# Antibody mutations against a HicB-like antitoxin

The target is a HicB-like antitoxin of toxin-antitoxin system domain-containing protein, from Chloroflexota.

Target sequence: MKFTVILQPEADGGYSVVCPAVPGCVSQGDTLEDTLANIREAILLCLEVRNEQGLSLPDETPELVAEEIRACLKDRAEEGLPLTIETREVEVEAEVAV

Starting antibody Fv, numbered sequentially along each chain: VH: DVQLQESGPGLVKPSQSLSLTCSVTGYSISKPTFWNWIRQFPGNKLEWMGYILSETNIFYNPSLKNRVSITRDTSKNQFFLKLNSVTAEDTARYYCTRQSGSRFYWGQGTLVTVSA VL: DIVMTQSQKFMSTSVGDRVSITCKASQNINDYFAWYQQKPGQSPKLLIYSVSNRYTGVPDRFTGSGSGTDFTLTINNMKSEDLADYFCQQDYSYPPTFGAGTKLELK

Predicted structure:
């Protein structure tokens, strides 16, 4: 399964990261590589729990990702932070009931 | 039967550090799940402080990240909260929790008072 | 942050009544919503998850309903052991946030 994640640079280096298609799924890391590994692990856990509860996930759509990017940029602008964000695609192997 | 129990000093002076321990029984903290700290202020307001998933996967509430650290010791099946530079506004009941999706399973809570 | 608002801080009721406690989210949180019960001197206990699912051991007189931004906990046939604070919670977006609570009291 593939998901888009949104990374926000932190002042001390490193990143915070969110997965729009898996709400409540956030993490951070000191490097890009650590951040991606951490969010991949968090996504897997969130998927496993929703599968155990018999709940479905929203499908990732370009509109869902764009809405989260807009929200991140709005929050950064309101706090006077640089309007820099990055996106990456992460792949997670999980069995989710369809 | 998972049990979480908080422990630590009940009184801390301003500008010092608050340190708490969560002792977990009936579940290994080395298994992947979200282990959280949450505090409840006088007047019942609740604030999520952060999680630890592993030594390299920790996330803090942005409002607290400059002051908070969360660590664990898997050999003792314990995880820890440290909050630096405390003030009277940090007086609260502190809970450790295990999180499974939207479901939080709470410890007993420990009262920490910050006072001169 | 997503603000969770419980407009009633206190509610007076009687044994046998039907009681409804409401919670409003500042934005759509889909089904990422739970209710907790907290009795004096105790920690919060999970009551309802994913809007309407009763946690194991929760009596069927407790029901959760709602969607999107407006959520309700209903207690049918209120009993004296239901005296507690009731908190709503979202985990749609970090940080997870909680309502200020509604204290249920007997008349």
């Amino acid at each position: 399964m593939k998901f888009t994640v949104i990374l926000q640079p932190e002042a001390d280096g490193g990143y915070s990261v969110v997965c729009p298609a898996v709400p409540g799924c956030v993490s951070q890391g000191d490097t890009l590589e650590d951040t991606l590994a951490n969010i991949r692990e968090a996504i897997l856990l969130c998927l496993e729990v929703r599968n155990e509860q018999g709940l479905s996930l929203p499908d990732e759509t370009p509109e869902l990702v764009a809405e989260e990017i807009r929200a991140c940029l709005k929050d950064r602008a309101e706090e006077g932070l640089p309007l820099t964000i990055e996106t990456r695609e992460v792949e997670v192997e999980a069995e989710v009931a369809v | 039967d998972v049990q979480l129990q908080e422990s630590g000093p009940g009184l801390v002076k301003p500008s010092q550090s608050l340190s708490l321990t969560c002792s977990v029984t009936g579940y290994s903290i080395s298994k992947p799940t979200f282990w959280n700290w949450i505090r409840q202020f006088p007047g019942n307001k609740l604030e999520w402080m952060g999680y630890i998933l592993s030594e390299t996967n920790i996330f803090y509430n942005p409002s607290l990240k400059n002051r908070v650290s969360i660590t664990r010791d898997t050999s003792k099946n314990q995880f820890f909260l440290k909050l630096n530079s405390v003030t009277a506004e940090d007086t609260a009941r502190y809970y450790c929790t295990r999180q499974s999706g939207s479901r939080f399973y709470w410890g007993q809570g420990t009262l920490v008072t910050v006072s001169a | 942050d997503i603000v969770m608002t419980q407009s009633q801080k206190f509610m007076s009721t009687s044994v046998g009544d039907r009681v409804s406690i409401t919670c409003k989210a500042s934005q759509n949180i889909n089904d990422y919503f739970a209710w907790y019960q907290q009795k004096p001197g105790q920690s919060p206990k999970l009551l309802i998850y994913s809007v309407s699912n009763r946690y194991t051991g929760v009596p069927d007189r407790f029901t959760g309903s709602g969607s999107g931004t407006d959520f309700t906990l209903t207690i049918n046939n209120m009993k004296s052991e239901d005296l507690a604070d009731y908190f709503c919670q979202q985990d749609y977006s970090y940080p997870p946030t909680f309502g200020a609570g509604t204290k249920l009291e007997l008349k």

Every structure and binding outcome here comes from prediction, and none has been measured.

## The loops facing the target's helices

Does the antibody bind better with heavy-chain S102T? No, predicted binding is about the same. Neither serine nor threonine at this CDR-H3 position makes steady contact with the target, so the extra methyl group probably has nothing to act on. The starting antibody remains the working design.

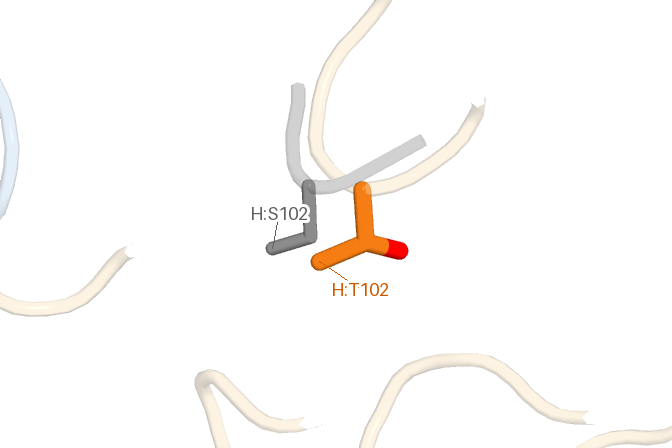
Heavy-chain S102T, with the old side chain in gray and the new in orange; target residues, blue in these close-ups, are too distant to appear. In every panel, a dashed line is a polar contact in that particular model; the description keeps to bonds found in a majority of the models.

Does light-chain D31K leave binding intact? No, it is predicted to impair binding severely. In CDR-L1, D31 forms a salt bridge with the target's R50, and the lysine variant cannot be placed on the target with confidence. Reversing the charge probably turns an attraction into a repulsion. The aspartate stays.

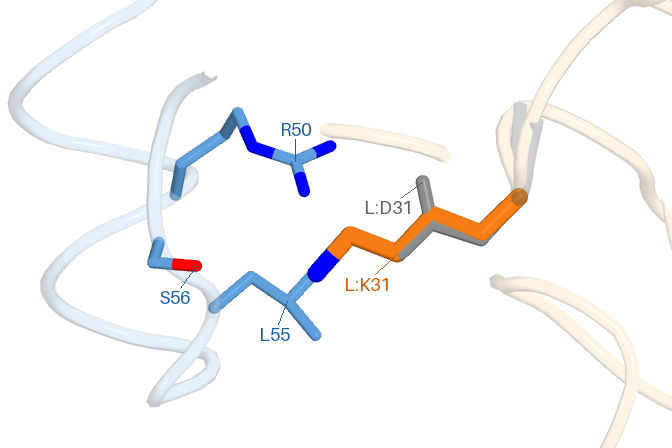
Light-chain D31K, laid onto the earlier design's pose, with the target's R50, L55 and S56.

Would heavy-chain S54V hurt the antibody's grip? Yes, the modelled grip is far weaker. S54, in CDR-H2, only grazes the target's E41, and the valine variant has no reliable pose. So faint a contact does not explain the loss, though a branched, nonpolar side chain may crowd the glutamate or distort the loop. The serine is kept.

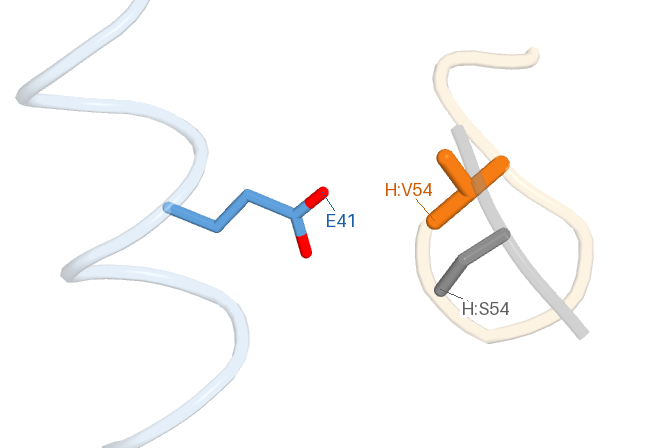
Heavy-chain S54V beside the target's E41.

Should we expect heavy-chain F34M with light-chain Y32W to leave binding intact, or change it? Change it for the worse, according to the prediction. F34, in CDR-H1, lies against A42, L45 and C46 on a target helix. Y32, in CDR-L1, rests on the target's P23 and R50 and hydrogen-bonds to that arginine.

With both replaced, the binding position becomes uncertain. Methionine lacks a flat, rigid ring, and tryptophan is bulkier than tyrosine and has no hydroxyl. Either could be responsible, and neither is adopted.

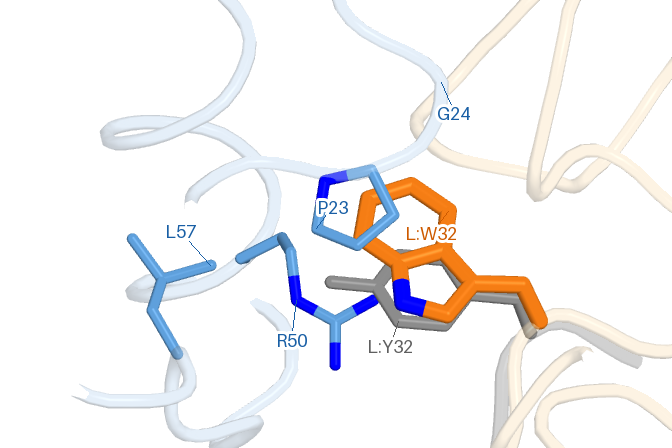
Light-chain Y32W with the target's P23, G24, R50 and L57.

Would you expect heavy-chain N57G to help the antibody engage the target? No, it should hinder engagement greatly. From CDR-H2, N57 hydrogen-bonds to the target's S27, E41 and the backbone of N38, and also sits against N38. An amide can both donate and accept hydrogen bonds, which suits this polar meeting of strand and helix. Glycine removes it and may loosen the loop, which would explain why no convincing pose emerges. N57 stays.

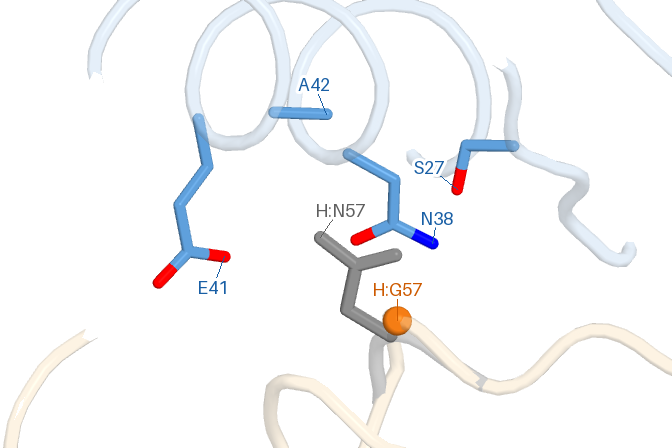
Heavy-chain N57G, laid onto the earlier design's pose, with the target's S27, N38, E41 and A42.

## The light-chain tyrosines and nearby heavy-chain loops

Does light-chain Y94W reduce binding? No, predicted binding holds. In CDR-L3, Y94 packs against the target's V26. Tryptophan keeps that contact and reaches G24 as well, but light-chain Y92 loses its packing on the target's P23. The gain and loss may cancel, and the working design is unchanged.

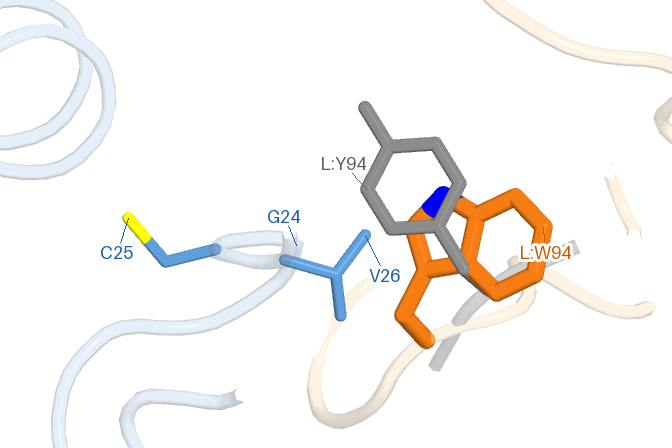
Light-chain Y94W with the target's G24, C25 and V26.

Does the antibody bind better with heavy-chain S100L and light-chain Y32M? No, it is predicted to bind worse. S100, in CDR-H3, just brushes the target's V49 and Q53, while Y32 supplies the packing on P23 and R50 and a hydrogen bond to R50. The double mutant finds no dependable pose. Leucine may be too large for its space, or methionine may be a poor substitute for the ring; this step cannot separate the two. Both mutations are dropped.

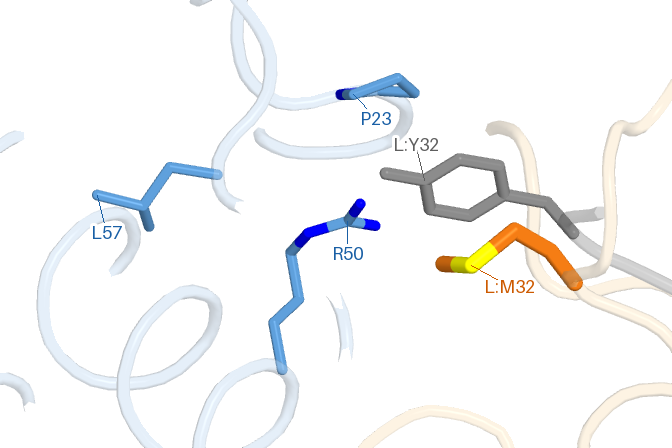
Light-chain Y32M with the target's P23, R50 and L57.

Does heavy-chain T56S leave binding intact? Yes, it is essentially untouched in the prediction. This CDR-H2 residue hydrogen-bonds to the target's N38 through its own backbone, which serine does too. Heavy-chain P32 and L53 lose contact with the target's L45, at no evident cost. With nothing gained, the threonine remains.

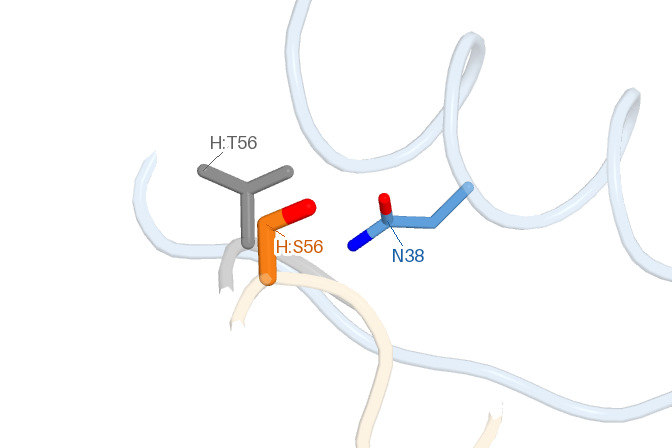
Heavy-chain T56S beside the target's N38.

Would light-chain Y92L hurt the grip? Yes, it is expected to weaken binding. Y92, in CDR-L3, lies against the target's P23 and forms a backbone-to-backbone hydrogen bond with G24. Leucine could make that bond in principle, yet its variant has no trustworthy pose. Aromatic rings pack well against proline, so this ring may help hold the backbones together. Y92 is retained.

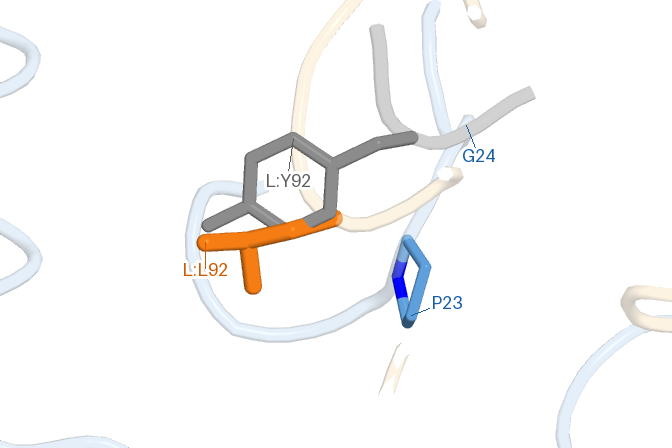
Light-chain Y92L with the target's P23 and G24.

## Polar contacts across the interface

Should we expect heavy-chain R103E with light-chain N30L to leave binding intact, or change it? Change it for the better, the prediction says. In CDR-H3, R103 only packs against the target's Q53, whereas glutamate hydrogen-bonds to it, a natural pairing of carboxylate and amide. Light-chain position 30, in CDR-L1, makes no steady contact before or after, and light-chain Y32 gives up its hydrogen bond to the target's R50.

The new bond is a plausible source of the gain, but neither mutation is tested alone. Both enter the working design.

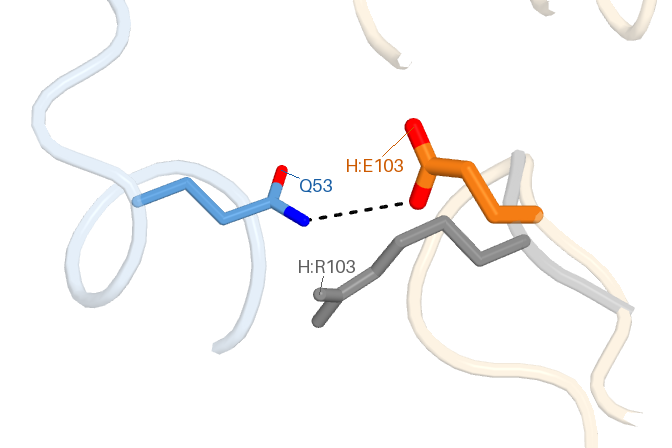
Heavy-chain R103E beside the target's Q53.

Would you expect heavy-chain I58L with light-chain D31I to help engagement? No, computed binding is far worse. I58, in CDR-H2, uses its backbone to hydrogen-bond to the target's Q28, and D31 pairs with the target's R50. The variant cannot be positioned reliably. Losing the salt bridge would fit the result with D31K, although the leucine may contribute too. Neither mutation is kept.

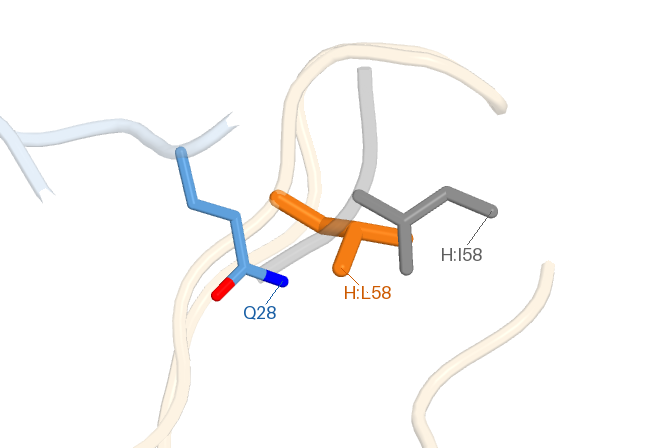
Heavy-chain I58L beside the target's Q28.

## CDR-H3, CDR-L3 and their surroundings

Does light-chain D91S reduce binding? No, it increases predicted binding. Aspartate and serine at this CDR-L3 position both make only glancing contact with the target's P23 and G24, so the contacts do not account for the gain. Perhaps a small, neutral side chain is easier to shield from water than a charge with no partner on the target. D91S joins the working design.

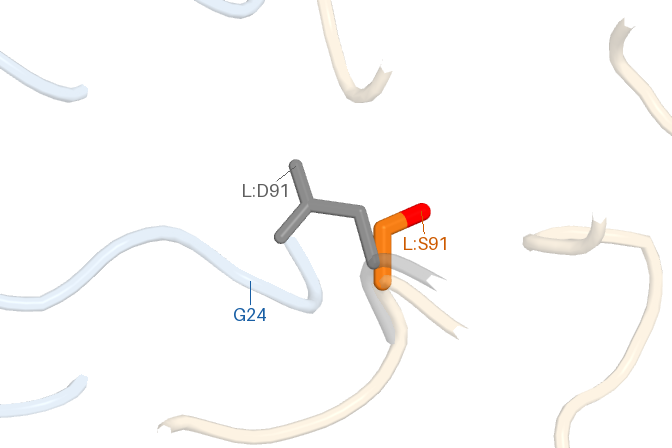
Light-chain D91S beside the target's G24.

Does the antibody bind better with heavy-chain E103D and light-chain Y32I? No, far worse in the model. Aspartate is shorter than glutamate, and the hydrogen bond to the target's Q53 fades to a slight touch. Isoleucine keeps the tyrosine's contact with the target's P23 but not with R50, and the salt bridge from light-chain D31 to R50 also disappears. The tyrosine may help hold the arginine in place for that bridge, though the blame cannot be divided between the mutations. Both are discarded.

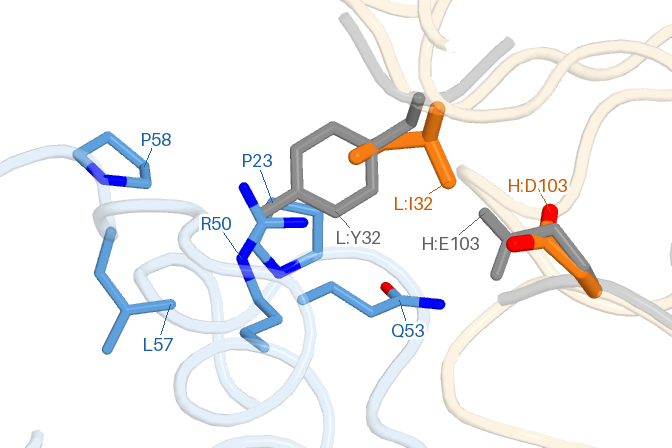
Light-chain Y32I and heavy-chain E103D with the target's P23, R50, Q53, L57 and P58.

Does heavy-chain G101W leave binding intact? No, it sharply impairs predicted binding. G101, in CDR-H3, scarcely meets the target's V49, while tryptophan presses against V22, C46 and R50. More contact does not guarantee a better fit: the large ring may crowd this space, or the loop may need glycine's backbone freedom. The glycine stays.

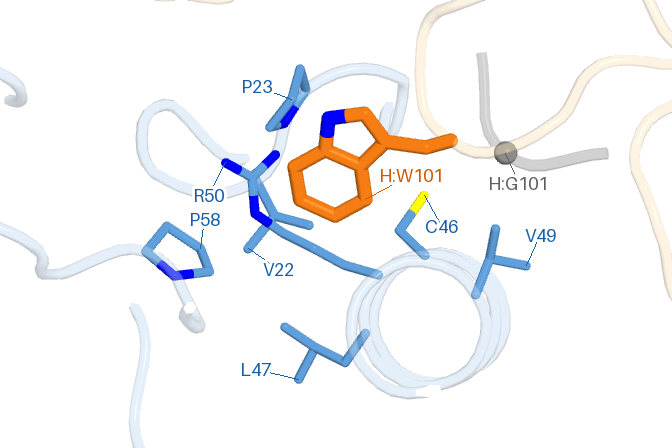
Heavy-chain G101W among the target's V22, P23, C46, L47, V49, R50 and P58.

Would light-chain Y94V hurt the grip? No, it is predicted to improve it. In the current working design, Y94 packs against both G24 and V26 of the target, and valine does the same. Heavy-chain I58 loses its backbone hydrogen bond to the target's Q28, so the contacts alone do not explain the gain. Since tryptophan brought no benefit here, a compact hydrophobic side chain may be all this patch needs. The mutation is adopted.

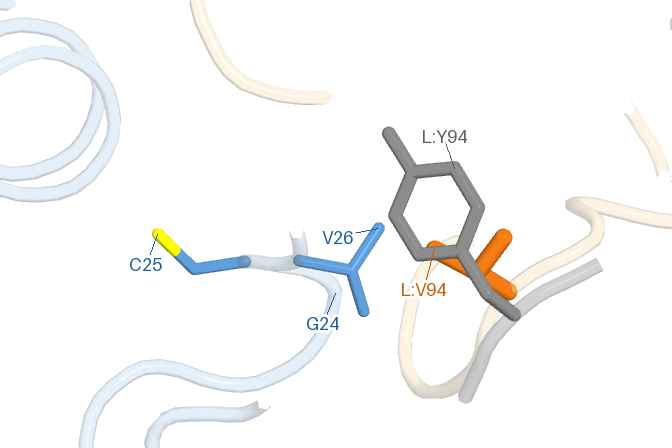
Light-chain Y94V with the target's G24, C25 and V26.

## The interface as a whole

The best design carries heavy-chain R103E and light-chain N30L, D91S and Y94V. It has a confidently modelled interface and is predicted to bind far better than the starting antibody.

Its sequence: VH: DVQLQESGPGLVKPSQSLSLTCSVTGYSISKPTFWNWIRQFPGNKLEWMGYILSETNIFYNPSLKNRVSITRDTSKNQFFLKLNSVTAEDTARYYCTRQSGSEFYWGQGTLVTVSA VL: DIVMTQSQKFMSTSVGDRVSITCKASQNILDYFAWYQQKPGQSPKLLIYSVSNRYTGVPDRFTGSGSGTDFTLTINNMKSEDLADYFCQQSYSVPPTFGAGTKLELK

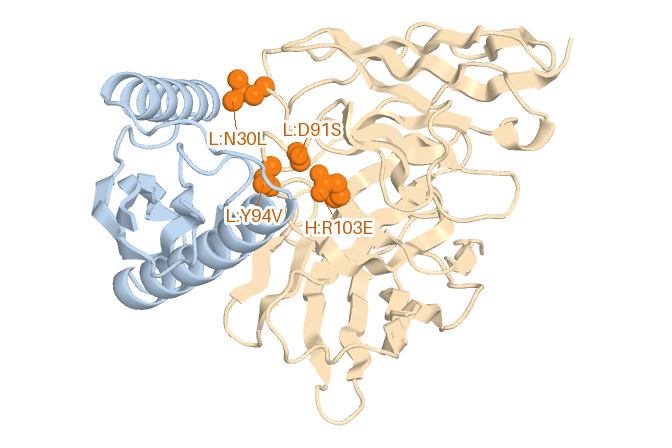
The final complex, with the target in pale blue, the antibody in pale orange and the side chains that differ from the start as orange spheres.

What does this target want from a binder? Along its helix, the predictions favor hydrophobic cover for A42, L45 and C46, supplied by heavy-chain F34 with P32 and L53 alongside. Its polar patch of S27, N38 and E41 suits the amide of heavy-chain N57, while heavy-chain Y51 and F59 meet the strand from V26 to Q28.

Around the target's R50 and P23, the favored arrangement is an acidic light-chain D31 with aromatic rings at light-chain 32 and 92, although position 32 was only ever changed alongside another. The target's Q53 appears to suit a hydrogen-bond acceptor with glutamate's reach at heavy-chain 103. Near its G24 and V26, small side chains fare best: serine at light-chain 91 and valine at 94.

The predictions argue against placing a positive charge opposite the target's R50, stripping the amide from heavy-chain 57, or adding bulk at heavy-chain 54 and 101, where a light touch on the target does not seem to mean there is room to spare.